# Designing a minibinder for a PhiE125 gp8 family phage protein

The target is a PhiE125 gp8 family phage protein from Novosphingobium.

Target sequence: MGLTLIAASAAAPVDLEEVKRWCKIEVDDDDAIVEMLIAAASELVQNFIGKAITEQLWLITLPAFADTVELEPGPVVEVTAVRYLDEDRIEQILDPAIYIEDTISAPARLVRDPDQSWPATASPTVPNVVSIEFTTGPEEADPRVKAAIMATVAQWYDNRIPGALPAGVTAMLQPMRRMVL

Starting binder sequence: RRAEEIRQYAERIRRFLERLERRSRKELRNGASPAVAREMEENLAKVRARLEDQLAFLRRAER

Co-folded model of the target and the binder:
Amino acid sequence: MGLTLIAASAAAPVDLEEVKRWCKIEVDDDDAIVEMLIAAASELVQNFIGKAITEQLWLITLPAFADTVELEPGPVVEVTAVRYLDEDRIEQILDPAIYIEDTISAPARLVRDPDQSWPATASPTVPNVVSIEFTTGPEEADPRVKAAIMATVAQWYDNRIPGALPAGVTAMLQPMRRMVL
Amino acid sequence: RRAEEIRQYAERIRRFLERLERRSRKELRNGASPAVAREMEENLAKVRARLEDQLAFLRRAER
Repeated sequence: MGLTLIAASAAAPVDLEEVKRWCKIEVDDDDAIVEMLIAAASELVQNFIGKAITEQLWLITLPAFADTVELEPGPVVEVTAVRYLDEDRIEQILDPAIYIEDTISAPARLVRDPDQSWPATASPTVPNVVSIEFTTGPEEADPRVKAAIMATVAQWYDNRIPGALPAGVTAMLQPMRRMVL
Repeated sequence: RRAEEIRQYAERIRRFLERLERRSRKELRNGASPAVAREMEENLAKVRARLEDQLAFLRRAER
């Protein structure tokens, strides 16, 4: 099973000027450094939560169809395509009627309709026979995520050493973390 | 063939593309660096290619 980010906005979840105001940075000299710290902090926050903090397009690849596939990272918005290699190794788009999107559960799942059958595919020894493309994450970052990023950047900037997320930040983010049930 | 359902999936990726395009225009107005601008355009190109693939499949399904 493979998991690949196809696309996301390159825009940071927080504005550079808002971060500079929070950090009380009054000069432009460090703008490139601050942008880099924002990117690093954003990645750490996203990894800690285990969910997409902004909207993203992801691809899951599998050697064969499975009757249930968990879609992560969440929160999943919608499936945009399911593709597969047929017996002749030609790429096809799966008829969406064959599956059900369960985006209510956490994690979201793609499930075969019990009244349907998966089409025949290339041998599972061929890599990446099945692929599921989906969108996930909110259009705008949650205010708690924005605050966490700004607080983290402020600490790193003041100390001139990037590090782990501050303990106060992780405590604030704990309720948002992905849970395995 | 279920051309209508395939059309709905193409619409999903098209809406995602439109949202990314709006965000990219906002960031360019806000002075995005050349590196950020390049990354934004690369991401848009990837999504556009995915939309084109869906539209090609839709045209075949409607025959």

All structures and binding effects described here are predictions drawn from computer models of the interface, not measurements.

1. The change F16→A, in helix 1 of the binder, is expected to hurt binding severely compared with the starting design, which serves as the reference. The phenylalanine ring lies against target residues E55, Q56, L57 and T135. With only alanine's methyl group in its place, the variant cannot be positioned on the target with any confidence, so its contacts are unknown. The ring probably supplies buried surface that helps seat the helix. The reference keeps F16.

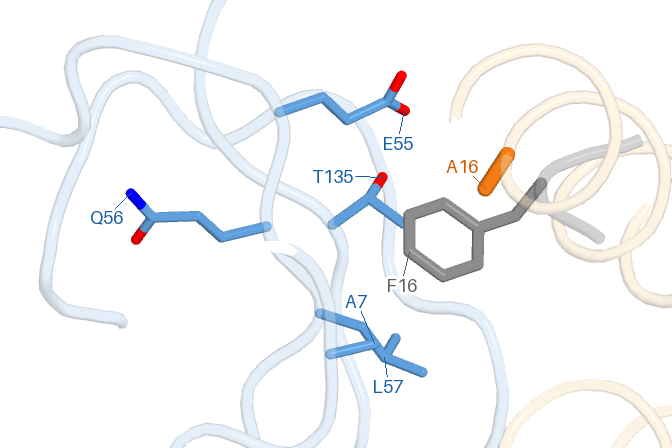
Binder change F16→A near target A7, E55, Q56, L57 and T135, with the old side chain in gray, the new one in orange and target residues in blue. In every panel, a dashed line is a polar contact in that particular model; the text follows the consensus of the predictions, so the two can differ.

2. R12→M, also in helix 1, is predicted to be strongly deleterious. The arginine rests against target E78, forms salt bridges with E78 and E101, and donates a hydrogen bond to the backbone of V79. Methionine touches target E78 and T80 but can replace none of those polar interactions. Elsewhere, binder R15 loses its salt bridge to target E78, and binder Q54 trades a hydrogen bond with the backbone of target T80 for one with R83. A long side chain is apparently not enough at this acidic site, and R12 stays.

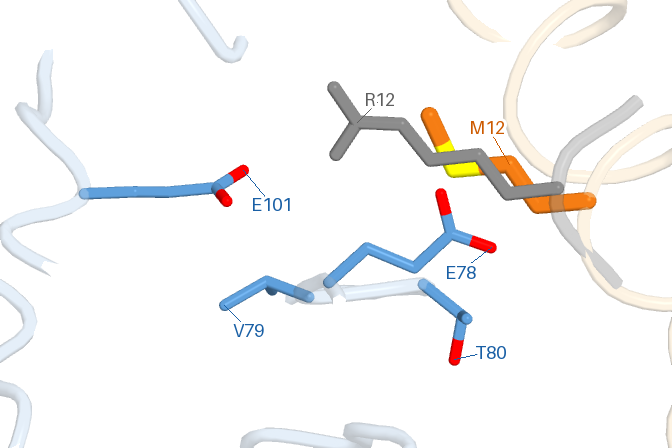
Binder change R12→M, shown with target E78, V79, T80 and E101.

3. For F16→M, the predicted effect is neutral. Methionine still covers target E55, Q56 and L57, although it no longer reaches T135. Some neighboring contacts also disappear: binder I13 leaves target L57, binder R19 stops leaning on target E55, and binder R23 loses a hydrogen bond to the backbone of target E139. That these losses are tolerated suggests that a long, flexible, nonpolar side chain can do most of the ring's work. With no gain predicted, the reference is unchanged.

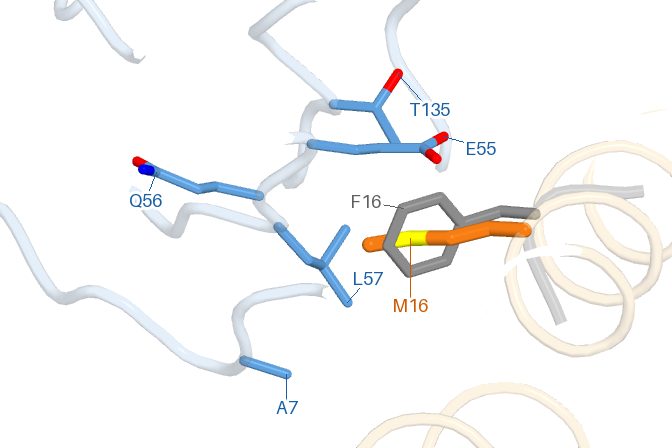
Binder change F16→M beside target A7, E55, Q56, L57 and T135.

4. Placing valine at the same position, F16→V, is expected to hurt. This short, branched side chain only grazes target E55 and T135 and loses contact with Q56 and L57. The variant gains a hydrogen bond from binder Y9 to the backbone of target L94 and a salt bridge from binder R22 to target E139, while binder R23 shifts its backbone partner from target E139 to A12. These additions evidently do not compensate. Position 16 seems to need reach as well as hydrophobicity, and valine's poorer fit to helices may add to the cost. F16 is retained.

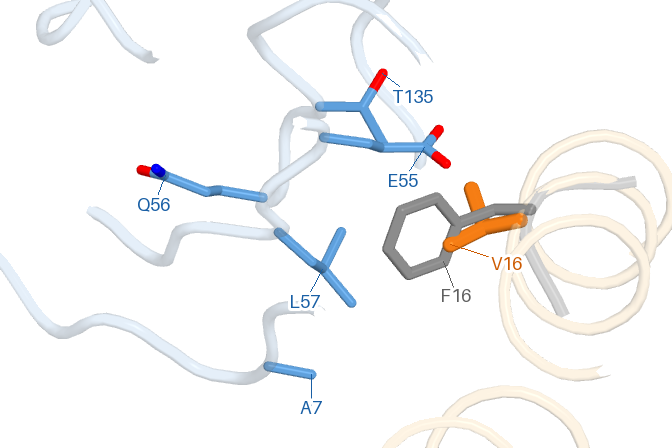
Binder change F16→V, with target A7, E55, Q56, L57 and T135 drawn.

5. A strongly deleterious effect is predicted for R12→V. Valine contacts only target T80, giving up arginine's salt bridges to E78 and E101 and its hydrogen bond to V79. Binder R15 again loses its pairing with target E78, while binder F16 and R19 lose their packing against target T135 and E55, respectively. Since both a long and a short nonpolar replacement fare badly, the likely requirement at position 12 is a charged, hydrogen-bonding tip. The arginine remains in the reference.

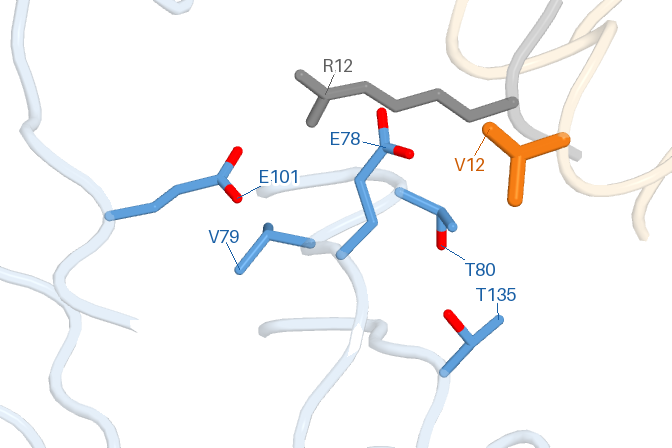
Binder change R12→V among target E78, V79, T80, E101 and T135.

6. The binder change I6→Q, near the start of helix 1, is expected to make little difference. Isoleucine only brushes target P96, and glutamine makes similarly faint contact with target I93. A position so lightly engaged has little buried surface to lose, which may be why it accepts either a nonpolar or a polar side chain. The change is not carried forward.

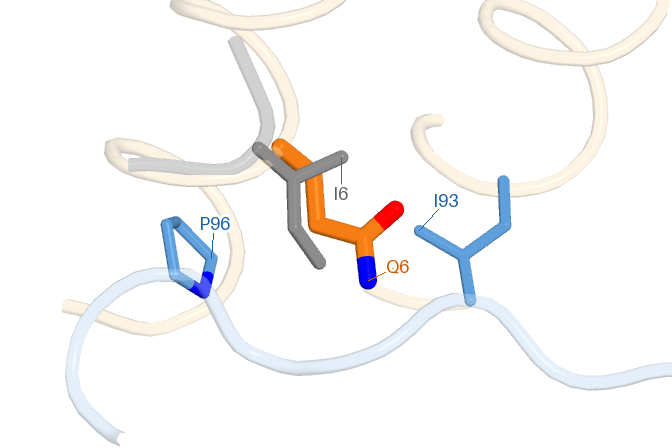
Binder change I6→Q next to target I93 and P96.

7. In helix 2, R50→Y is predicted to be deleterious. The arginine lies against target I6 and forms a salt bridge with target E133, although it also sits close to the positive charge of target R83. Tyrosine keeps the I6 contact and removes that like-charge pairing, but offers E133 only an uncharged hydrogen bond. Other contacts rearrange: binder R22 replaces R19 as the salt-bridge partner of target E139, for example, and binder I13 loses target L57. The E133 salt bridge may be worth more than relief from R83, though the wider shifts make the cause uncertain. R50 stays.

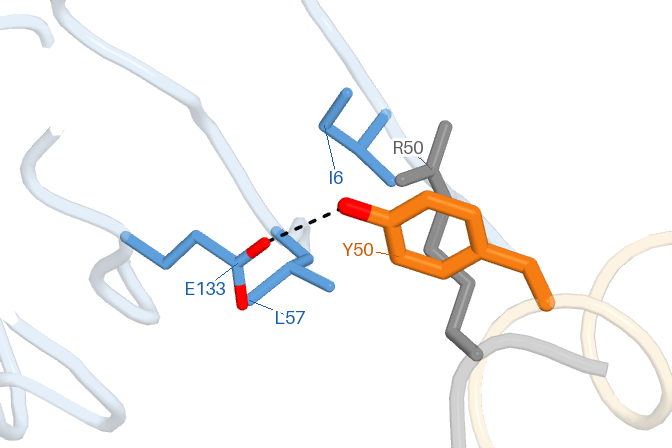
Binder change R50→Y with target I6, L57 and E133, the old binder being laid onto the new pose.

8. R50→M is expected to hurt binding greatly. Methionine preserves the contact with target I6 and adds one with target L57, but leaves E133 without a polar partner at this position. The side chains now fall in a chemically sensible order: arginine with its salt bridge ranks highest, tyrosine with its hydrogen bond next, and methionine with neither lowest. Satisfying target E133 appears to matter more than extra nonpolar packing, and the reference keeps its arginine.

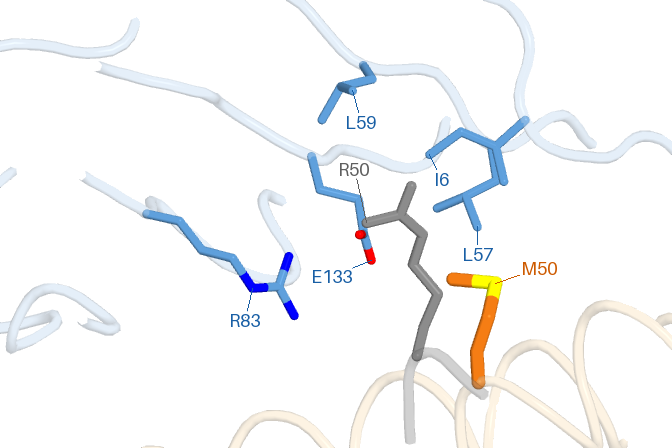
Binder change R50→M, shown with target I6, L57, L59, R83 and E133.

9. One helical turn away, K46→Q is predicted to be neutral. Lysine lies along target I6 and donates a hydrogen bond to its backbone, whereas the shorter glutamine makes only glancing contact with that residue. The lost hydrogen bond seems to contribute little, perhaps because water can readily take its place. A modelled contact is thus not necessarily an important one. The reference retains K46.

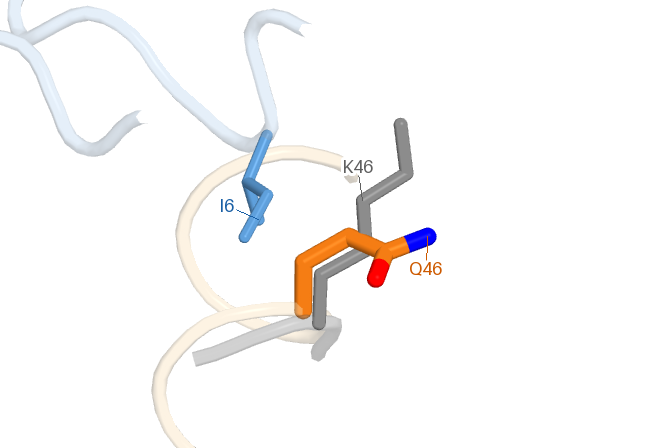
Binder change K46→Q beside target I6.

10. The helix 1 change L20→Y is expected to hurt. Leucine rests against target S9. Tyrosine keeps that contact, extends to target A10 and forms a hydrogen bond with the backbone of target A8. These added contacts do not explain the outcome. The larger ring may be awkward to accommodate between the binder and this stretch of target, but that is conjecture. L20 is kept.

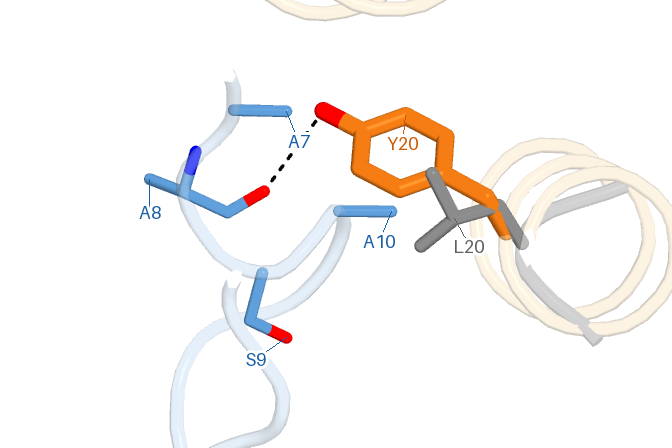
Binder change L20→Y alongside target A7, A8, S9 and A10.

11. F16→D is predicted to be highly deleterious. As with alanine, the model gives no reliable placement of the binder, so no new contacts can be assigned. Aspartate is too short to be likely to cover target E55, Q56, L57 and T135 as the ring does, and it would bring a negative charge close to E55. Across the variants at position 16, only the large nonpolar methionine matches phenylalanine, which remains in the reference.

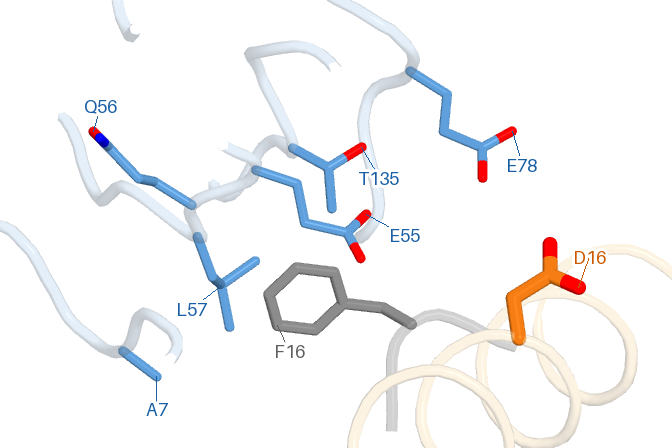
Binder change F16→D with target A7, E55, Q56, L57, E78 and T135, the variant being laid onto the earlier design's pose.

12. Near the start of helix 1, E5→H is predicted to be beneficial. Glutamate sits against target P96, with its negative charge close to that of target D95. Histidine maintains the proline contact while removing the like-charge pairing. Relief of that repulsion is the simplest explanation, and a largely uncharged ring is also a reasonable partner for proline. This variant becomes the reference.

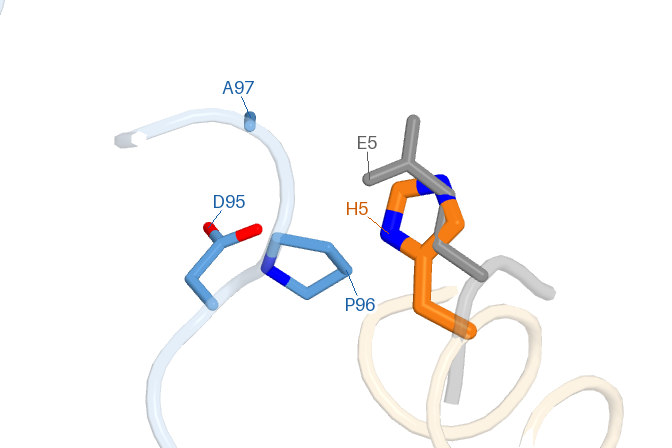
Binder change E5→H near target D95, P96 and A97.

13. Against the reference containing H5, the helix 2 change F57→W is expected to neither help nor hurt. In this reference, phenylalanine touches target R83, E91, Q92 and I93. Tryptophan keeps the contacts with E91, Q92 and I93 but loses R83. Farther away, binder E27 is no longer close to the like charge of target D15. The site seems able to hold either aromatic side chain without rewarding the larger one, so F57 stays.

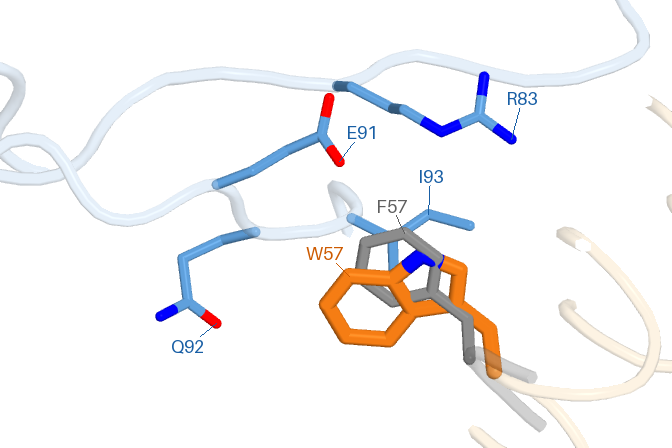
Binder change F57→W, shown with target R83, E91, Q92 and I93.

14. A neutral effect is predicted for R19→K in helix 1. Lysine preserves arginine's salt bridges with target E55 and E139 and still lies against E139, though no longer against E55. Nearby, binder R23 loses its salt bridge to target E140. The result is consistent with a site that values a positive charge on a long side chain more than the particular shape of arginine. The reference keeps R19.

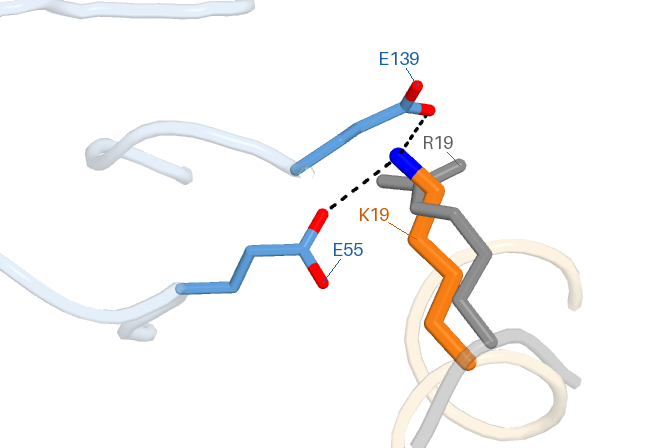
Binder change R19→K with target E55 and E139.

15. The helix 1 change Y9→L is expected to help. Tyrosine contacts target T80 and P96 and forms a hydrogen bond with target Y99. Leucine gives up the hydrogen bond but keeps the packing. Elsewhere, binder R2, E39 and Q54 gain contact with target D95, A10 and I93, respectively. Binder F57 leaves target E91, and hydrogen bonds from binder N30 and the S33 backbone to target D15 and E35 disappear. The smaller, helix-favoring leucine may let the binder settle more comfortably, although these mixed shifts identify no single cause. The change is carried forward alongside H5.

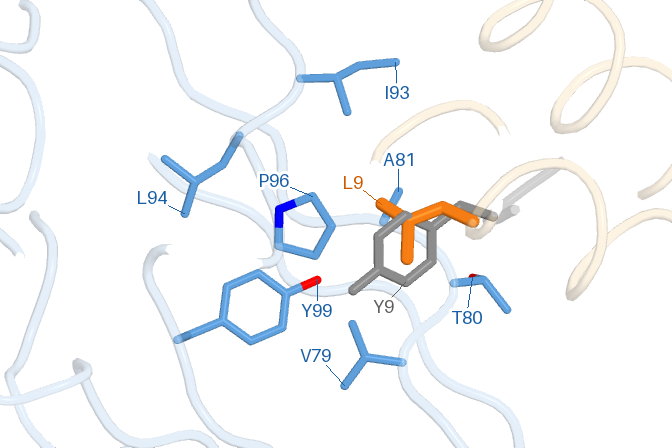
Binder change Y9→L amid target V79, T80, A81, I93, L94, P96 and Y99.

The best design overall combines E5→H and Y9→L. It is predicted to bind far better than the starting design, and its interface is modelled with confidence. In this model, binder H5 also forms a hydrogen bond with target D95.

Final binder sequence: RRAEHIRQLAERIRRFLERLERRSRKELRNGASPAVAREMEENLAKVRARLEDQLAFLRRAER

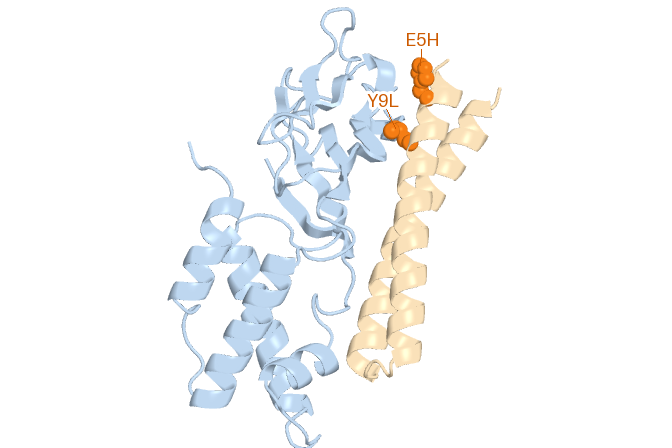
The whole final complex, with the target in pale blue, the binder in pale orange and the side chains that differ from the start as orange spheres.

For this target, the predictions favor an interface carried by binder positions 12, 16 and 50. Position 16 needs a large nonpolar side chain, phenylalanine or methionine, to cover the target surface around E55, Q56 and L57. Arginine is favored at position 12, facing target E78 and E101, and at position 50, facing target E133. Near target P96, the models prefer histidine to glutamate at binder position 5 and leucine to tyrosine at position 9. There is more latitude elsewhere in the binder: position 19 accepts arginine or lysine, position 57 accepts phenylalanine or tryptophan, and positions 6 and 46 tolerate glutamine. The predictions argue against small or acidic side chains at position 16, uncharged replacements at 12 and 50, tyrosine in place of leucine at 20, and a negative charge beside target D95.